# Fitting a minibinder to the surface of YunG

How does a small helical protein hold on to a surface where oily groups and charges lie side by side? This site on YunG, from Bacillales, mixes aromatic and aliphatic side chains with lysine and glutamate, and covering the former risks stripping water from the latter.

Our target: MDNVKGKRIYEALIKSWSIETSSKWTIENPAKGQCGVTALVVQDIYGGKIKKTKIGDVWHFYNFIGGKRFDFTETQFNKKLNYMDVESNRKEAFADTNEKQYDILKEKIMKEFKLSFDS

Our starting binder, 63 residues long: MKLTLEQAKKRMDELIEEAKNDGDAAFYAYMVLMNFELILKRQGKDKEWEELKKKYEEKMPNQ

Backbone model:
Amino acid sequence: MDNVKGKRIYEALIKSWSIETSSKWTIENPAKGQCGVTALVVQDIYGGKIKKTKIGDVWHFYNFIGGKRFDFTETQFNKKLNYMDVESNRKEAFADTNEKQYDILKEKIMKEFKLSFDS
Amino acid sequence: MKLTLEQAKKRMDELIEEAKNDGDAAFYAYMVLMNFELILKRQGKDKEWEELKKKYEEKMPNQ
Repeated sequence: MDNVKGKRIYEALIKSWSIETSSKWTIENPAKGQCGVTALVVQDIYGGKIKKTKIGDVWHFYNFIGGKRFDFTETQFNKKLNYMDVESNRKEAFADTNEKQYDILKEKIMKEFKLSFDS
Repeated sequence: MKLTLEQAKKRMDELIEEAKNDGDAAFYAYMVLMNFELILKRQGKDKEWEELKKKYEEKMPNQ
């Protein structure tokens, strides 16, 4: 995935994140708690791998697509992360979210992308 | 925790400088720029931010 596609999906993500996709969402930090659900939906669209890094006592999930890291929820943190790039998978990312949050984000993102097809 | 224009400008100046040496930092700077726009619009400061945003967009893609 190139940076143009990454910017496009990020624009859709910040419009779509809400309290319905993470209980930690706020107006000032819309990416808060969104890392698992976002990694899943981005993988649905662009494929690639899900990877993780440890932040304190918790795992942080993100995407690795075309040999490049894309952490669309990095903005939730006030500091640069030290990425370990540990292999992960959809099962681990799903433990960070639930079916309802995932379905809602997926539906919102797919609507943003399907506007060009108008089906 | 209100975001001020001064805080946003300071952070973007730092991120643009890092982006000169790291393409991943350039993408992160873009995400932060869009995030600040969202927050500042919600605070009613979008007019003041628009001029600063144009400055940072010009510096970002090719640096």

Every structure and binding effect here was computed, and none was measured. Each mutant was made from, and compared with, the best design so far, which I will call the template. Mutated positions belong to the binder and lie on its second helix unless I say otherwise.

## Tyrosine 28 to asparagine, leucine 38 to isoleucine

Tyr28 rested on the target's Glu74 and Thr75, while Leu38 grazed its Ile14 and Pro30. According to the structural model, substituting asparagine and isoleucine decreased binding, and no reliable pose emerged. Losing the ring may have mattered, but neither mutation was tried alone.

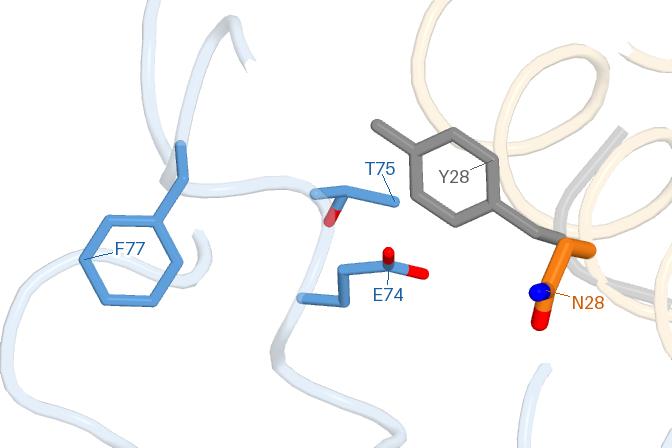
Tyrosine 28 to asparagine, with the old side chain gray, the new one orange, and target Glu74, Thr75 and Phe77 blue. Throughout, dashed lines are the polar contacts of just the one model drawn; the text follows the consensus of the predictions, so the two can differ.

## Tyrosine 28 to arginine, tyrosine 30 to histidine

This mutant replaced both Tyr28 and Tyr30, which lay against target Lys7 and hydrogen-bonded to Glu11. Predicted affinity stayed near the template's baseline. Arg28 formed a salt bridge with target Glu74, while His30 retained only the Lys7 contact, so gains and losses may have cancelled.

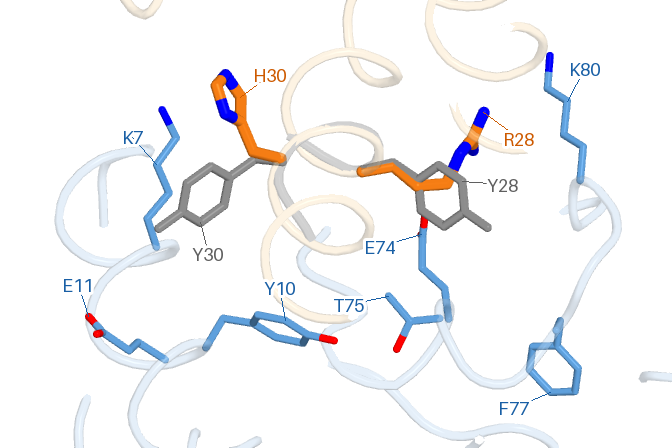
Tyrosine 28 to arginine and tyrosine 30 to histidine, near target Lys7, Glu11 and Glu74.

## Methionine 31 to lysine

Met31 nestled against target Tyr10 and Phe72. After the change to lysine, the binder was expected to bind as before. Lys31 still touched Tyr10, and its salt bridge to target Glu74 and hydrogen bond to the Asp71 backbone perhaps compensated for leaving Phe72.

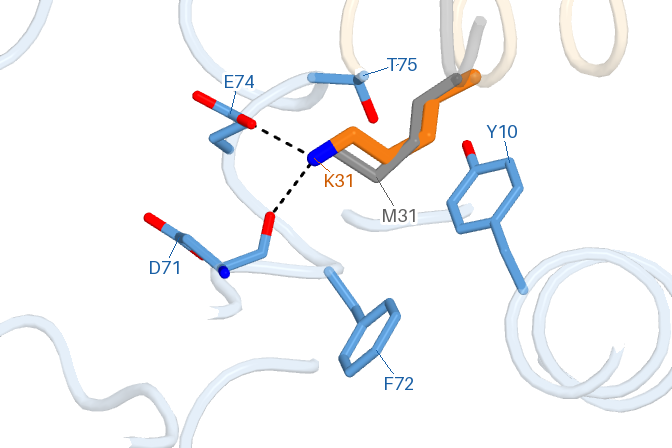
Methionine 31 to lysine, with target Tyr10, Asp71, Phe72 and Glu74.

## Methionine 31 to valine, isoleucine 39 to lysine

Here Met31 changed together with Ile39, which leaned on target Glu28. The pair was predicted to make a far looser binder than the template, with no dependable placement. Valine is short and suits helices poorly, a plausible cause, though Lys39 may have contributed.

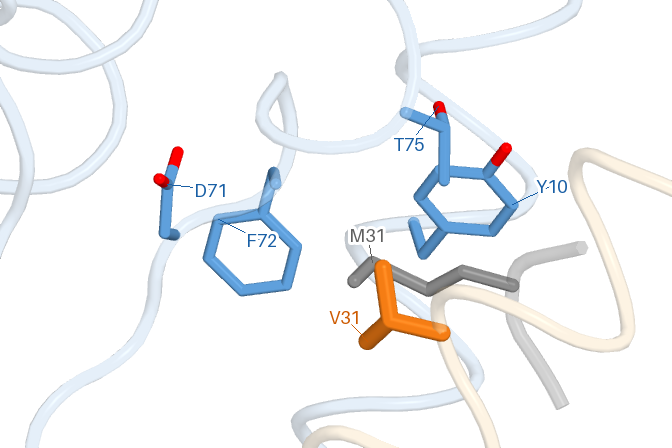
Methionine 31 to valine, beside target Tyr10 and Phe72.

## Phenylalanine 27 to tyrosine

Phe27 sat among the target's Asn3, Gly6, Lys7, Phe70 and Phe72. Compared with the template, the tyrosine mutant showed a large loss of predicted affinity and could not be confidently positioned. Tyrosine adds only a hydroxyl, suggesting a recess too tight or too nonpolar to accept it.

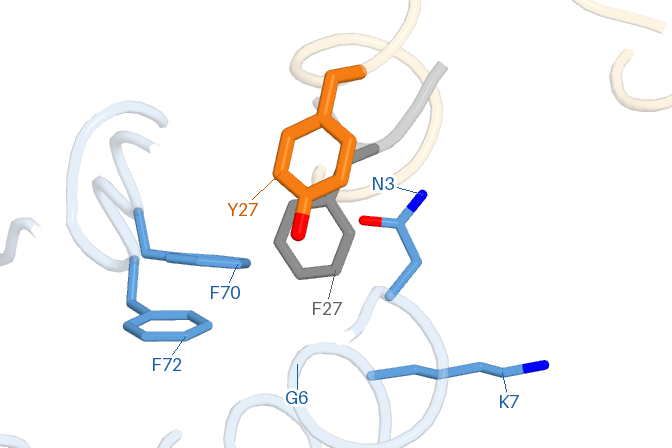
Phenylalanine 27 to tyrosine, among target Gly6, Phe70 and Phe72.

## Aspartate 24 to tryptophan, tyrosine 30 to asparagine

Asp24 only brushed target Lys68 and Arg69, while Tyr30 engaged Lys7 and Glu11. In the model, tryptophan and asparagine together sharply decreased binding, leaving the pose uncertain. Added bulk at 24 or lost contacts at 30 could have been responsible.

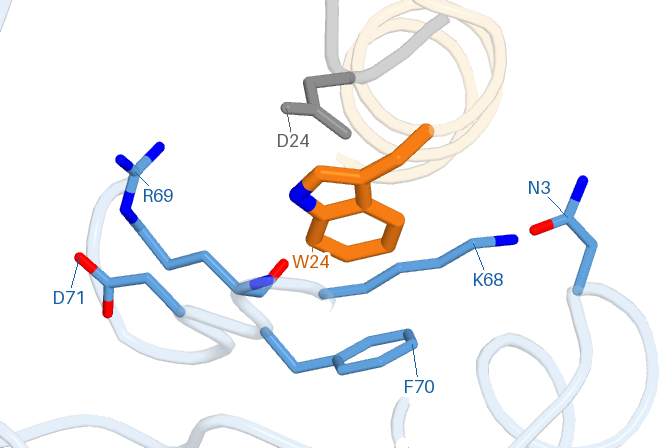
Aspartate 24 to tryptophan, near target Lys68, Arg69 and Phe70.

## Glutamate 18 to tyrosine, phenylalanine 27 to asparagine

Glu18, on the first helix, made a salt bridge with target Lys80, and Phe27 occupied its recess. Replacing both lowered computed affinity far below the template's. No trustworthy complex emerged. Losing the phenyl ring was a likely cause, but the salt bridge went too.

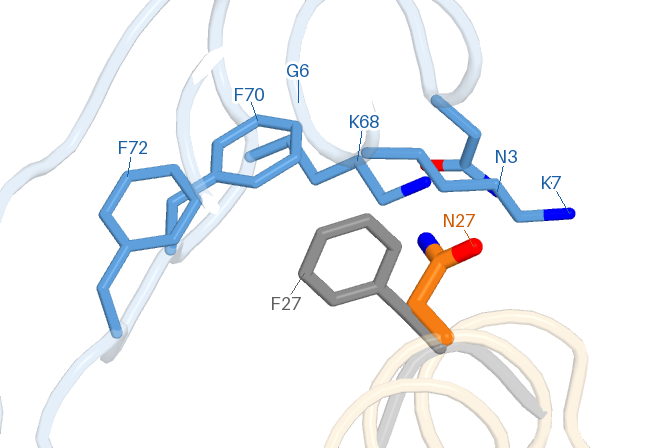
Phenylalanine 27 to asparagine, laid onto the template's pose near target Gly6, Phe70 and Phe72.

## Tyrosine 28 to phenylalanine, tyrosine 30 to phenylalanine

The template was still the starting design, with Tyr28 on target Glu74 and Thr75, and Tyr30 bonded to Glu11. After both lost their hydroxyls, the binder was predicted to bind more tightly, and this mutant became the template.

Phe28 kept the same partners, while Phe30 gave up the hydrogen bond and lay across target Lys7, Tyr10 and Glu11. The binder's Met31 also reached target Thr75, and its Asn35 engaged target Tyr10 and Ile14. The pair apparently seated the helix better.

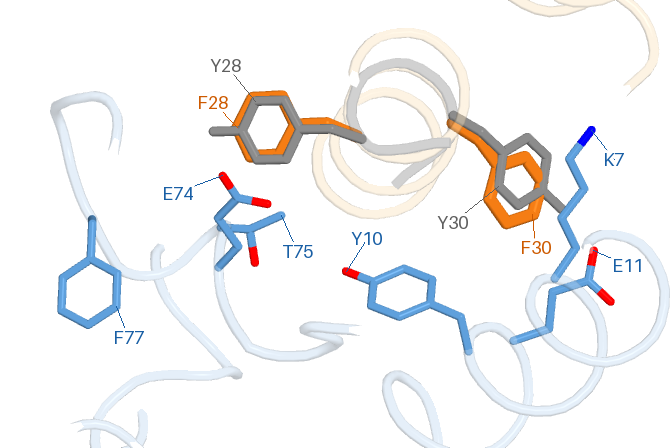
Tyrosines 28 and 30 to phenylalanine, with target Lys7, Tyr10, Glu11, Glu74 and Thr75.

## Phenylalanine 27 to isoleucine

The Phe27 ring reached target Phe70 and Phe72. Isoleucine was expected to make a looser binder than the new template. It still touched target Asn3, Gly6 and Lys7 but missed both aromatic partners, suggesting that this position needed reach and shape as well as greasiness.

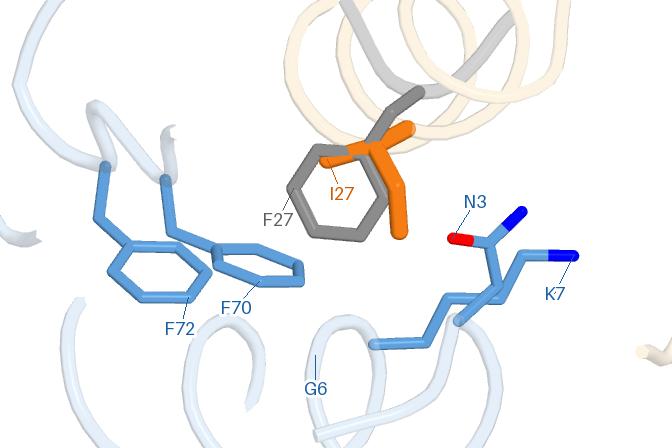
Phenylalanine 27 to isoleucine, among target Asn3, Gly6, Lys7, Phe70 and Phe72.

## Phenylalanine 27 to glutamate, asparagine 35 to tyrosine

Phe27 now changed alongside Asn35, which hydrogen-bonded to target Tyr10 and Thr75 and touched Ile14. The mutant showed a large loss of predicted affinity, with no credible pose. Burying a carboxylate among aromatic rings was probably costly, although Tyr35 might also have crowded the interface.

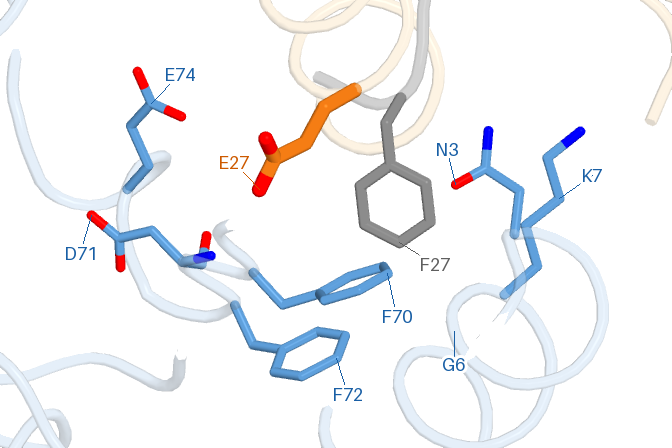
Phenylalanine 27 to glutamate, laid onto the template's pose beside target Lys7, Phe70 and Phe72.

## Methionine 31 to glutamine, asparagine 35 to lysine

Met31 touched target Tyr10, Phe72 and Thr75, a helical turn from the hydrogen bonds of Asn35. According to the model, replacing both left binding essentially unaffected. Gln31 kept Tyr10 and Thr75 and bonded to the target's Asp71 backbone, while Lys35 settled on its Pro30. New contacts seemingly balanced those lost.

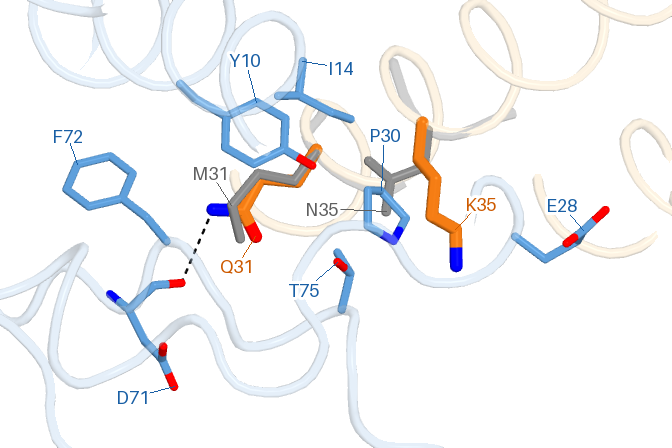
Methionine 31 to glutamine and asparagine 35 to lysine, with target Tyr10, Pro30, Asp71 and Thr75.

## Methionine 34 to leucine

Met34 lay against target Tyr10. Leucine kept predicted affinity at baseline, so the template stood. Leu34 also touched target Glu11, but the binder's Phe27 lost target Phe70 and its Asn35 lost the bond to Thr75, perhaps an even trade.

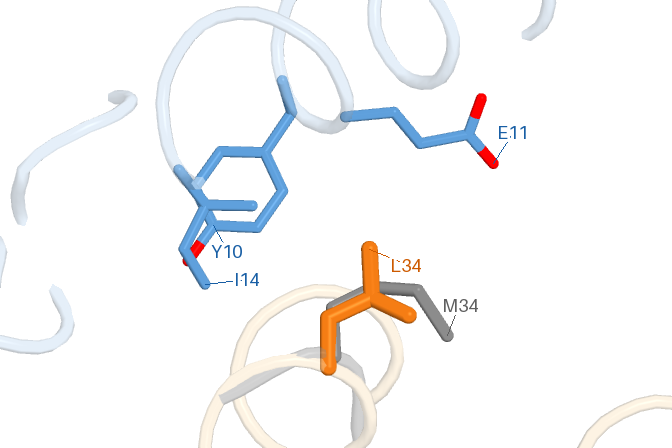
Methionine 34 to leucine, beside target Tyr10, Glu11 and Ile14.

## Arginine 42 to serine

Arg42 rested on Ile27 in a target loop. After the change to serine, the binder was predicted to bind more tightly, and the mutation joined the template. Ser42 still touched that isoleucine, and now the binder's Leu38 did too. A smaller side chain may have let the helix settle against the loop.

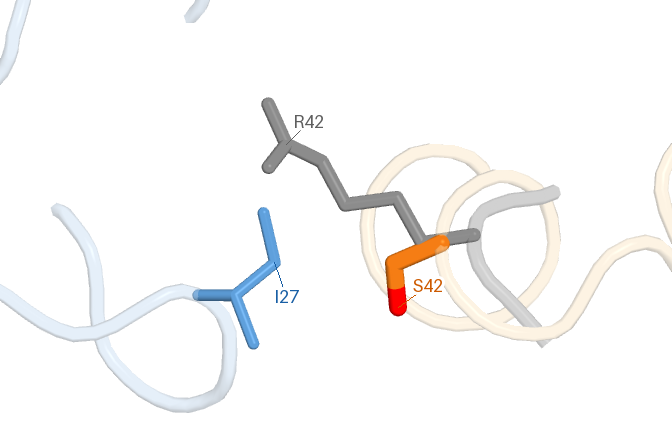
Arginine 42 to serine, next to target Ile27.

## Leucine 38 to valine, isoleucine 39 to glutamate

Leu38 spanned target Ile14, Ile27 and Pro30, and Ile39 met target Glu28. As modelled, the mutations made the binder neither tighter nor looser. Val38 kept only Ile14, while Glu39 touched target Ile27 and Glu28, bringing like charges close. A restored bond from binder Asn35 to target Thr75 may have offset these apparent costs.

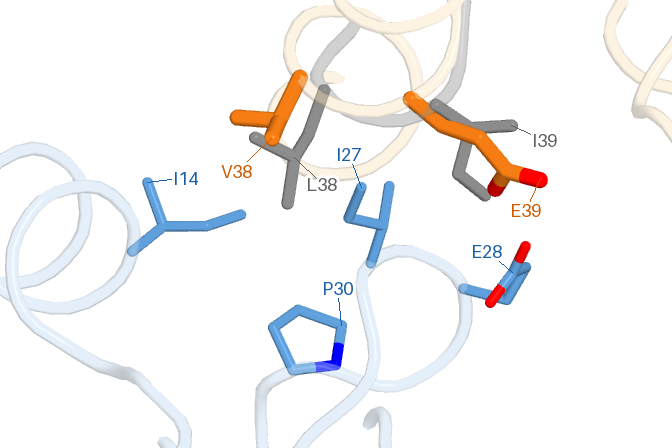
Leucine 38 to valine and isoleucine 39 to glutamate, with target Ile14, Ile27, Glu28 and Pro30.

## Phenylalanine 30 to glutamate, proline 61 to glutamate

Phe30 covered target Lys7, Tyr10 and Glu11, while Pro61, in a binder loop, skimmed Lys7. Against the template, this mutant showed no clear change in predicted affinity. Glu61 found no steady partner, but Glu30 formed a salt bridge with Lys7, possibly substituting for the ring's packing.

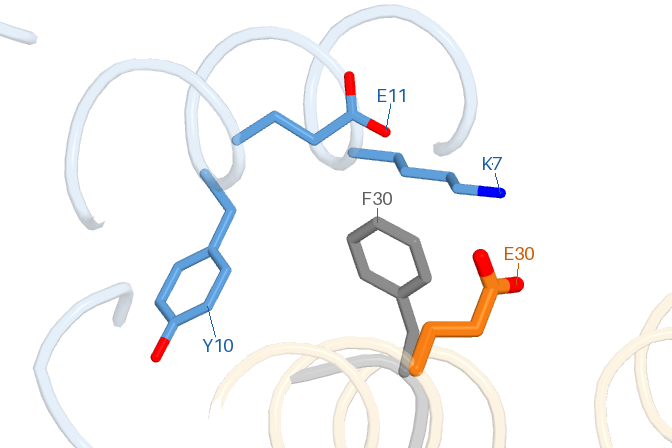
Phenylalanine 30 to glutamate, near target Lys7, Tyr10 and Glu11.

## Valine 32 to isoleucine, methionine 34 to leucine

Val32 hardly reached target Thr75, and Met34 touched Tyr10. In the model, the pair increased binding, and both mutations entered the template. Ile32 now pressed against Thr75, and Leu34 against Tyr10 and Glu11. Since leucine alone had been neutral on an earlier template, the longer side chain at 32, or the combination, probably helped.

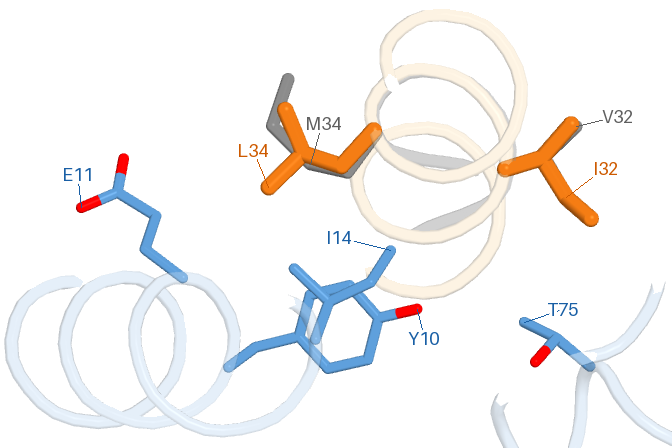
Valine 32 to isoleucine and methionine 34 to leucine, with target Tyr10, Glu11 and Thr75.

## Phenylalanine 30 to histidine, methionine 31 to histidine

Phe30 and Met31 both leaned on target Tyr10, with Met31 extending to Phe72 and Thr75. Histidines there lowered predicted affinity far below the template's, and no convincing pose appeared. His30 had been tolerated in another setting, so I suspect the rigid polar ring at 31, though it was never tried alone.

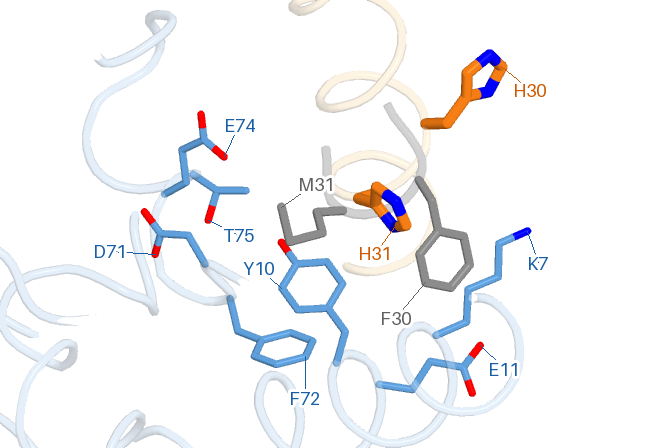
Phenylalanine 30 and methionine 31 to histidine, near target Lys7, Tyr10, Phe72 and Thr75.

## The resulting design and what YunG asks of a binder

The best design carried tyrosines 28 and 30 to phenylalanine, valine 32 to isoleucine, methionine 34 to leucine and arginine 42 to serine. It was predicted to bind far better than the start, through a confidently modelled interface.

Its sequence: MKLTLEQAKKRMDELIEEAKNDGDAAFFAFMILLNFELILKSQGKDKEWEELKKKYEEKMPNQ

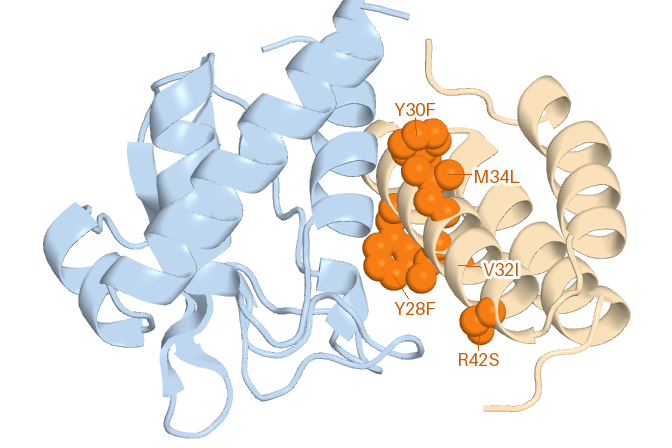
The whole final complex, with the target pale blue, the binder pale orange and side chains that differ from the start as orange spheres.

The predictions favored a largely nonpolar helix face anchored by phenylalanine at 27, beside target Gly6 and Phe72. Every mutant that replaced it fared worse, even with tyrosine or isoleucine alone. Phenylalanines at 28 and 30 were preferred as a pair, although mutants offering a salt bridge from either position held level. Position 31 accepted long, flexible side chains against target Tyr10, whether methionine, lysine or glutamine.

Around this core, the predictions favored Ile32 with Leu34, covering target Thr75, Tyr10 and Glu11, and a small serine at 42 beside the target loop. Binder positions 35, 38 and 39 lined the interface but tolerated some change. Above all, the models argued against disturbing Phe27. More tentatively, because these came only in paired mutations, they argued against valine or histidine at 31, asparagine at 28 or 30, bulky rings at 24 or 35, and lysine at 39.